# Designing a minibinder against a clostridial shikimate kinase

This site on shikimate kinase from Clostridia poses a problem of mixed chemistry. A leucine and several aromatic rings lie among glutamates, lysines and arginines, spread over helices and loops. A binder has to cover the nonpolar patches while accommodating the charged and hydrogen-bonding groups beside them.

Target sequence: MRILLVGVSCVGKSTIGKLLAEKLGYKFFDFDFEVEKRMGEHISSIKNRTLSEHGYREEVKHILRDILSEHKDDIVIAMPPSGLFHNYYAIIKKHPDVLTIALKDKAKNIVERLTFYDDESKPIYNVVNEDNKHLYYEDVKKDIEYFGRTYNKAKMQFNLNGMNANDSADALIQVIKQYIEKHDLMKSTNDD

Starting binder, a minibinder of 64 residues: MIRRIIRRILRFLRRLARILDIDEIDRLAYKILKILMKIYPDYDYYFSMEYINGKIEPTITAKR

The predicted pose of the binder on its target:
């Protein structure tokens, strides 16, 4: 199975995707990491030479094509929040076996799970407090409005309902197994 | 002047934003900016959809 995760920033796509891949025995890709690795430069440098976010996606969309060409099965890809915008969606449509999953949660739940890191990748606690919580809440709401309409294009929408990353990965495995069984049953019927 | 041209483009994009989604507006703006860059190459152009007064609005910057 090839799985592609989308969702707003900080919903947990990379954390959940990594756990999901570990539990399935699949290979994991973070798309933004693959962009920087394969292009040999920071995303900010790429964006500095483009006319818009669309222009950026045009520059890097071939990396999604390459991952899907190199790996025909058993992968999980964590996409940026724009993962179903036209640049990427046009490529995804050419691979009908790819299961696209939009991860969703309420803004309050996303804010409650926010973790911040210092320069050594160690967590910093208590960054979000009662005085600044509304700013993070508003930022998450803006992202949901900005990207959320595209998530209807995913084959599956999955509500986290405030679950942590490990519980979300466990629940996703069950839903993915049900999806596979349903499609295998439909294939057996069509073969008749 | 480039400011007047940009203002006319933004007015056009704002009208289309009532029927097109953000992805479609960005695609159209990208094509328009490619043309602007050919005609007026002395500016660094950038298009984005930004929150202004509680609404997502098209913006274009042109920096020399």
């Amino acid at each position: 199975m090839r799985i592609l995760l989308v969702g707003v920033s900080c919903v947990g796509k990379s954390t959940i995707g990594k756990l999901l891949a570990e539990k399935l025995g699949y290979k994991f890709f973070d798309f933004d990491f693959e962009v920087e690795k394969r292009m040999g430069e920071h995303i900010s440098s790429i964006k500095n030479r483009t006319l818009s976010e669309h222009g950026y996606r045009e520059e890097v969309k071939h990396i999604l094509r390459d991952i899907l060409s190199e790996h025909k099965d058993d992968i999980v890809i964590a996409m940026p929040p724009s993962g179903l915008f036209h640049n990427y969606y046009a490529i995804i449509k050419k691979h009908p076996d790819v299961l696209t999953i939009a991860l969703k949660d309420k803004a309050k739940n996303i804010v409650e799970r926010l973790t911040f890191y210092d320069d050594e990748s160690k967590p910093i606690y208590n960054v979000v407090n009662e005085d600044n919580k509304h700013l993070y809440y508003e930022d998450v709401k803006k992202d949901i409005e900005y990207f959320g309409r595209t998530y209807n294009k995913a084959k599956m929408q999955f509500n986290l309902n405030g679950m942590n990353a490990n519980d979300s990965a466990d629940a996703l495995i069950q839903v993915i197994k049900q999806y596979i069984e349903k499609h295998d049953l439909m294939k057996s019927t069509n073969d008749d | 002047m480039i400011r007047r041209i940009i203002r006319r483009i933004l007015r056009f994009l704002r009208r289309l934003a009532r029927i097109l989604d953000i992805d479609e507006i960005d695609r159209l703006a990208y094509k328009i900016l490619k043309i602007l860059m050919k005609i007026y190459p002395d500016y660094d152009y950038y298009f984005s959809m930004e929150y202004i007064n509680g609404k997502i609005e098209p913006t274009i910057t042109a920096k020399r």

The binder meets the target with its second helix and two strands. Each round tests one or more replacements on the baseline, the best design up to that point. All structures and outcomes here are computed predictions, and binding has not been measured.

## Round 1: I22V

Binder Ile22, in the second helix, packs against target Tyr146. According to the prediction, I22V leaves the binder about as good at holding the target, and the baseline stays. Valine still reaches the ring, so the extra carbon of isoleucine seems dispensable.

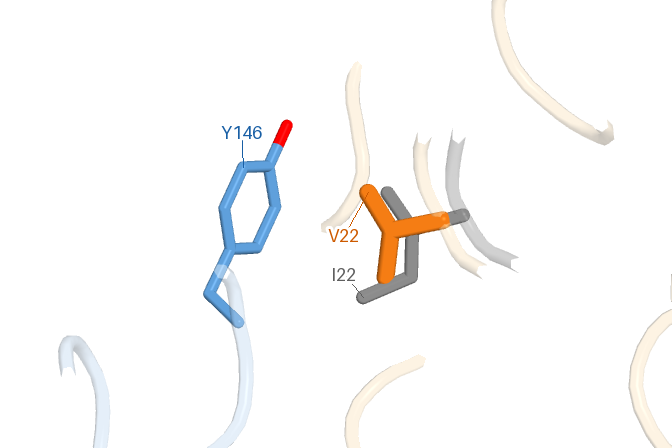
I22V beside target Tyr146, with the old side chain in gray, the new one in orange and target residues in blue. Throughout, dashed lines are the polar contacts of just the one model drawn; the description keeps to bonds found in a majority of the models.

## Round 2: Y30H

Binder Tyr30, further along that helix, lies against target Leu51, His54 and Gly55. Following Y30H, the binder is predicted to bind much more weakly, and the replacement is dropped.

Histidine keeps Leu51 and His54 and forms a hydrogen bond to target Ser52, but no longer reaches Gly55. Elsewhere, binder Met37 picks up Leu51, while hydrogen bonds are lost from binder Asp26 to Ser52 and from binder Tyr51 to target Glu145. The smaller, more polar ring probably covers this patch less well and unsettles the surrounding interface.

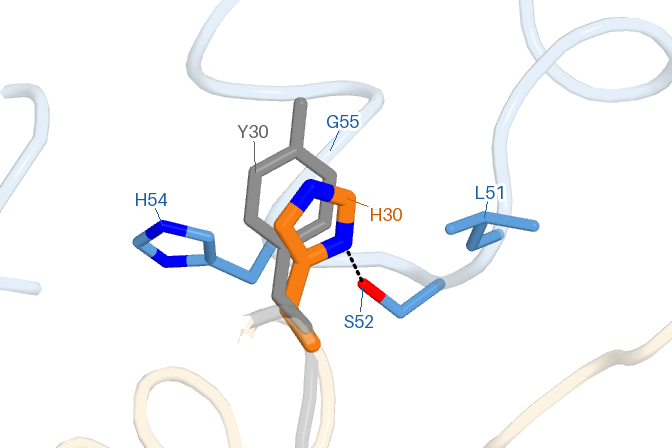
Y30H with target Leu51, Ser52, His54 and Gly55.

## Round 3: R27S

Binder Arg27, also in the second helix, rests on target His54 and His86. The model marks R27S as binding the target worse, so arginine stays. Serine only grazes His54 and loses His86, which suggests that it is too short to pack against these rings.

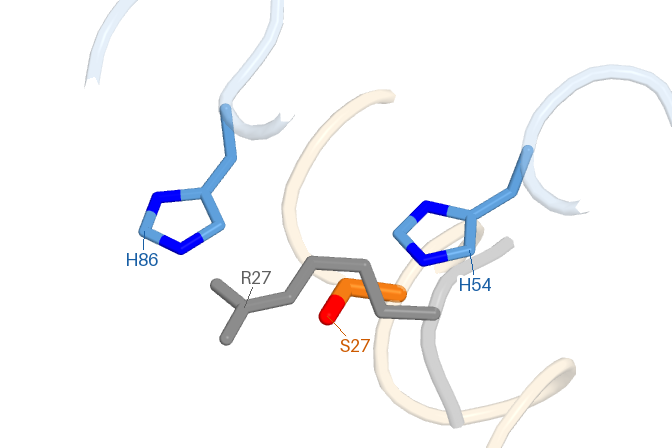
R27S with target His54 and His86.

## Round 4: L33S/Y45M

Binder Leu33, in the second helix, packs against target Leu51, while binder Tyr45, in the first strand, just brushes target Thr50 and Leu51. According to the prediction, L33S/Y45M makes the binder far worse at holding the target, and the pair is discarded.

The model cannot place this variant reliably, so its contacts are unknown. Losing the leucine-to-leucine packing is a plausible cause, but neither replacement is tested alone.

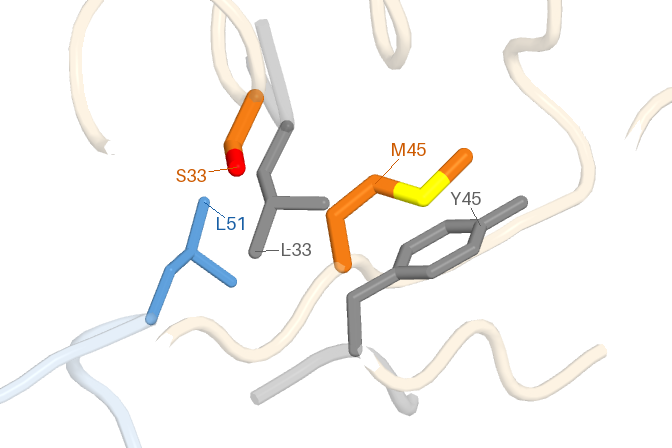
L33S/Y45M with target Leu51.

## Round 5: D23Y/Y30Q

Binder Asp23, in the second helix, forms a salt bridge with target Arg57, packs against Phe85 and hydrogen-bonds to the backbone of His86. Binder Tyr30 covers target Leu51, His54 and Gly55. Following D23Y/Y30Q, predicted binding is much weaker, and the baseline is unchanged.

No trustworthy arrangement of the complex emerges. The pair puts a bulky ring in place of a small acid and removes a ring from a packing site, and either could be responsible.

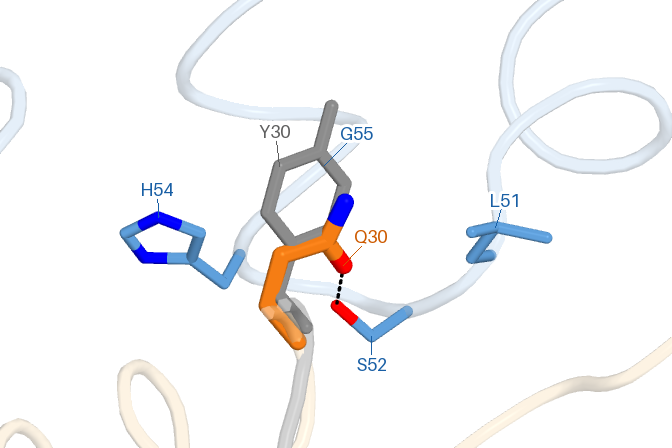
The Y30Q replacement with target Leu51, Ser52, His54 and Gly55.

## Round 6: D26N

Binder Asp26, in the second helix, hydrogen-bonds to target Ser52 and the backbone of His54, packs against His54 and forms a salt bridge with Arg57. The model rates the D26N binder as binding better, and it becomes the baseline.

Asparagine gives up those interactions for a hydrogen bond to target Tyr146, so a tally of contacts would not explain the gain. One possibility is that a neutral side chain costs less to bury than a carboxylate, which must shed tightly held water. A salt bridge does not always repay that cost.

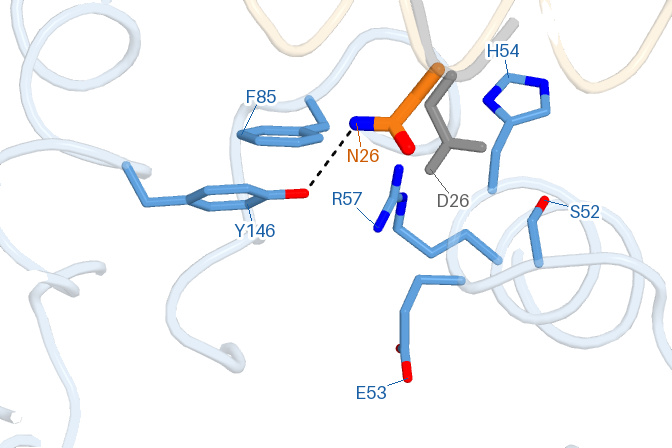
D26N with target Ser52, Glu53, His54, Arg57, Phe85 and Tyr146.

## Round 7: I22V/Y51W

Binder Ile22 packs against target Tyr146. Binder Tyr51, in the first strand, lies on target Lys142 and Glu145, hydrogen-bonding to the backbone of the former and to the latter. According to the prediction, I22V/Y51W makes the binder better at holding the target, and both replacements join D26N in the baseline.

Valine keeps Tyr146, and tryptophan packs on Lys142 and Glu145 without the hydrogen bonds. A broader ring may cover the aliphatic stems of these charged residues better. Although I22V made little difference on the earlier baseline, Y51W is never tested alone, so the gain belongs to the pair.

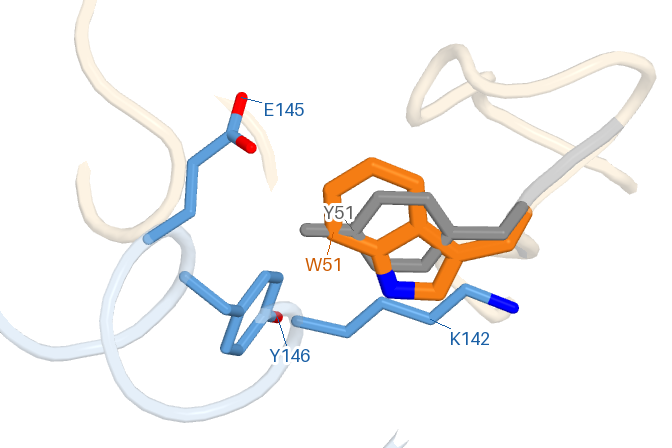
The Y51W replacement with target Lys142, Glu145 and Tyr146.

## Round 8: R27E

Binder Arg27 still rests on target His54 and His86. Following R27E, the binder is expected to bind about as strongly as before, and arginine is retained.

Glutamate packs against His54 but loses His86. Since reversing the charge is tolerated and shortening to serine is not, enough length to lie against His54 appears to matter more than charge.

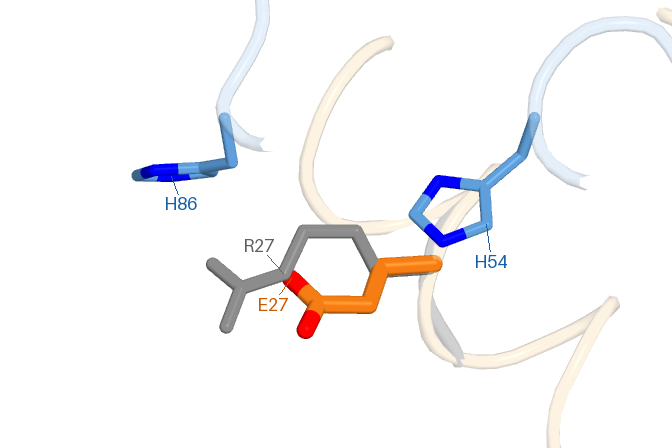
R27E with target His54 and His86.

## Round 9: E24D/Y46R

Binder Glu24, in the second helix, has no persistent contact with the target. Binder Tyr46, in the first strand, packs against target Leu51 and Ser52. The model marks E24D/Y46R as making no real difference to binding, and the baseline stands.

Asp24 also stays clear of the target. Arg46 leaves the tyrosine's partners and hydrogen-bonds to the backbone of target Lys47 and Asn48, perhaps an even exchange of packing for polar contacts.

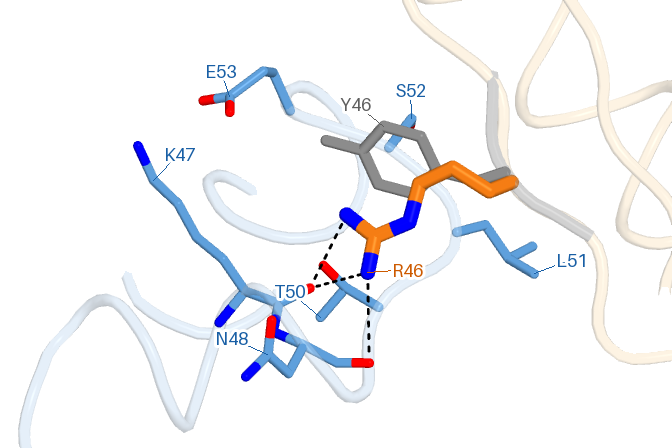
The Y46R replacement with target Lys47, Asn48, Thr50, Leu51, Ser52 and Glu53.

## Round 10: N26H

Binder Asn26 hydrogen-bonds to target Tyr146. According to the prediction, N26H makes the binder no better or worse at holding the target, so asparagine stays.

Histidine preserves that bond and adds packing on target His54, while binder Val22 gains contact with target Phe85. The result fits the idea that position 26 favors a largely uncharged polar side chain able to reach Tyr146.

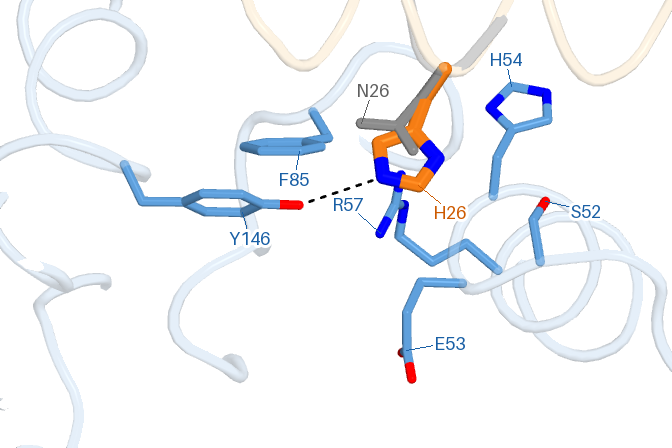
N26H with target Ser52, Glu53, His54, Arg57, Phe85 and Tyr146.

## Round 11: E24D

Binder Glu24, which makes no lasting target contact, is now replaced on its own. Following E24D, predicted binding is about as strong as before, and the baseline is kept. Aspartate likewise finds no partner on the target, as is reasonable for a shorter side chain of the same charge.

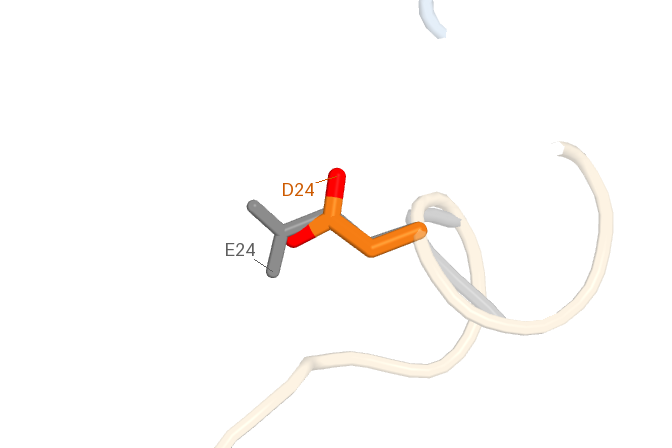
E24D, with no target residue near enough to be drawn.

## Round 12: E24D/A29M

Binder Glu24 and Ala29 both sit in the second helix without steady target contacts. The model rates E24D/A29M as binding worse, and the pair is set aside.

Neither new residue engages the target, so contacts do not explain the loss. Because E24D alone has little effect on this baseline, A29M is the likely cause. Methionine may crowd the binder's own fold where alanine fits easily.

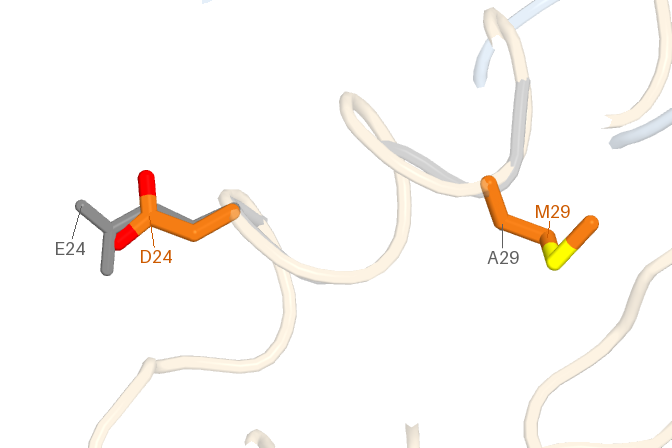
E24D/A29M, with no target residue near enough to be drawn.

## Round 13: M49L

Binder Met49, in the first strand, packs against target Tyr146. According to the prediction, M49L leaves the binder's hold on the target essentially unchanged, and methionine remains.

Leucine also packs against Tyr146. Binder Ile56, in the second strand, loses that ring, while binder Val22 gains target Phe85. A hydrophobic side chain of similar size seems to serve equally well here.

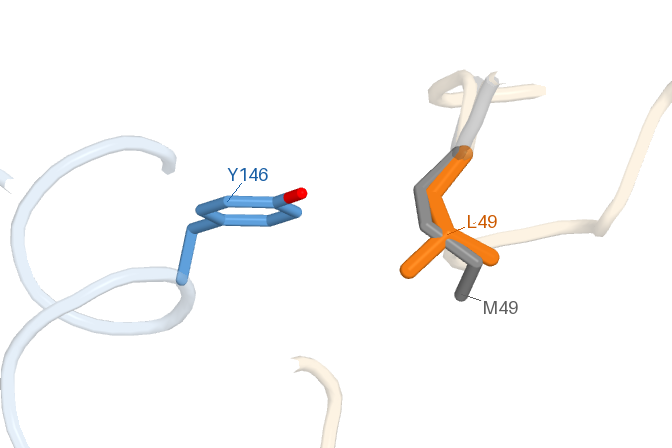
M49L with target Tyr146.

## Round 14: Y46R/M49L

Binder Tyr46 lies on target Leu51 and Ser52, and binder Met49 on target Tyr146. Following Y46R/M49L, the binder is predicted to bind about as strongly as the baseline, which stays in place.

Arg46 again bonds to the backbone of target Lys47 and Asn48, and Leu49 keeps Tyr146. Binder Val22 gains target Phe85 and binder Lys34 gains Leu51, while binder Asp23 loses its packing on target His86. These shifts appear to balance out.

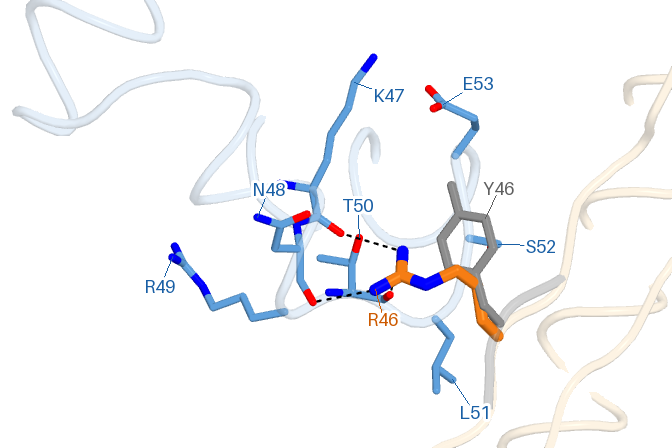
The Y46R replacement with target residues Lys47 through Glu53.

## Round 15: R27Q/M49A

Binder Arg27 packs against target His54 and His86, and binder Met49 against target Tyr146. The model marks R27Q/M49A as binding the target worse, and neither replacement is kept.

Glutamine still reaches the histidines, but alanine scarcely meets Tyr146. Binder Ile56 also loses that ring, although Val22 gains target Phe85. Thinner cover on Tyr146 is a plausible explanation, but the pair does not isolate it.

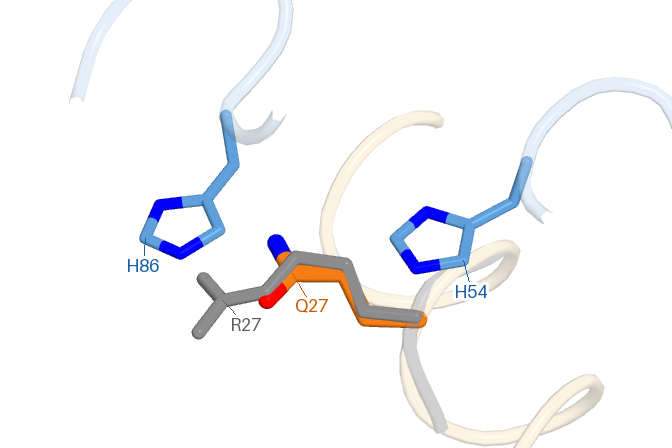
The R27Q replacement with target His54 and His86.

## Round 16: Y46R

Binder Tyr46, resting on target Leu51 and Ser52, is now the only residue replaced. According to the prediction, Y46R makes the binder neither better nor worse at holding the target, so tyrosine stays.

Arginine hydrogen-bonds to the backbone of target Lys47 and Asn48 and also packs against Asn48. This position can apparently use either part of the target's surface to similar effect.

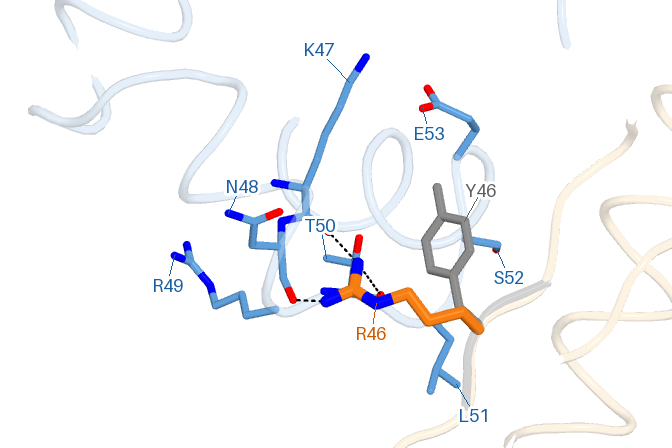
Y46R with target residues Lys47 through Glu53.

## Round 17: D23N/F47H

Binder Asp23 now packs against target Phe85 and His86 and hydrogen-bonds to the His86 backbone. Binder Phe47, in the first strand, makes a backbone-to-backbone hydrogen bond with target Leu51 and packs against Ser52. Following D23N/F47H, predicted binding is far weaker, and the pair is dropped.

The model finds no dependable placement for this variant. Asparagine may be a poorer acceptor for the His86 backbone, or histidine may disturb the strand's seat on the target loop. The two effects cannot be separated.

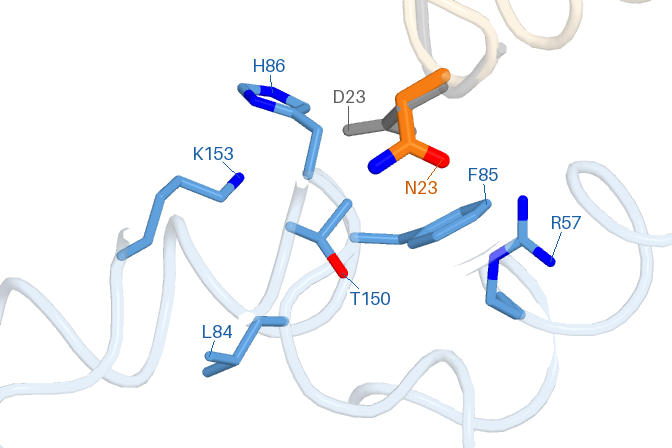
The D23N replacement, with the variant overlaid on the earlier design's pose, beside target Arg57, Leu84, Phe85, His86, Thr150 and Lys153.

## The final design: I22V/D26N/Y51W

The best design is the baseline set in round 7. It is predicted to bind far better than the starting binder, and its interface is modelled with confidence.

Final sequence: MIRRIIRRILRFLRRLARILDVDEINRLAYKILKILMKIYPDYDYYFSMEWINGKIEPTITAKR

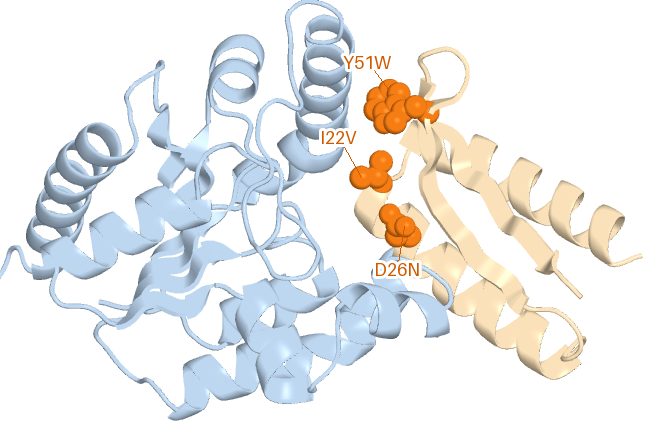
The final complex, with the target in pale blue, the binder in pale orange and the side chains that differ from the start as orange spheres.

## What this target wants from a binder

The predictions favor broad nonpolar cover around target Leu51. Binder Tyr30 spans Leu51, His54 and Gly55, supported on Leu51 by Leu33, Met37 and Tyr46, while Phe47 pairs its backbone with the same residue. Position 46 also accepts arginine, which finds other partners.

Around target Tyr146, they favor hydrophobic side chains at binder positions 22, 49 and 56, with valine sufficient at 22 and methionine or leucine at 49. Position 26 does better with asparagine or histidine, bonded to Tyr146, than with aspartate. Tryptophan at 51, over target Lys142 and Glu145, is favored in combination with Val22.

Near the target's histidines, binder position 27 appears to need reach more than a particular charge. Asp23 is worth preserving for its bond to the His86 backbone, although it is only ever replaced alongside another residue.

The predictions argue against histidine at 30, serine at 27 and probably bulk at 29. They also disfavor L33S/Y45M, D23Y/Y30Q, R27Q/M49A and D23N/F47H, without showing which member of each pair is responsible.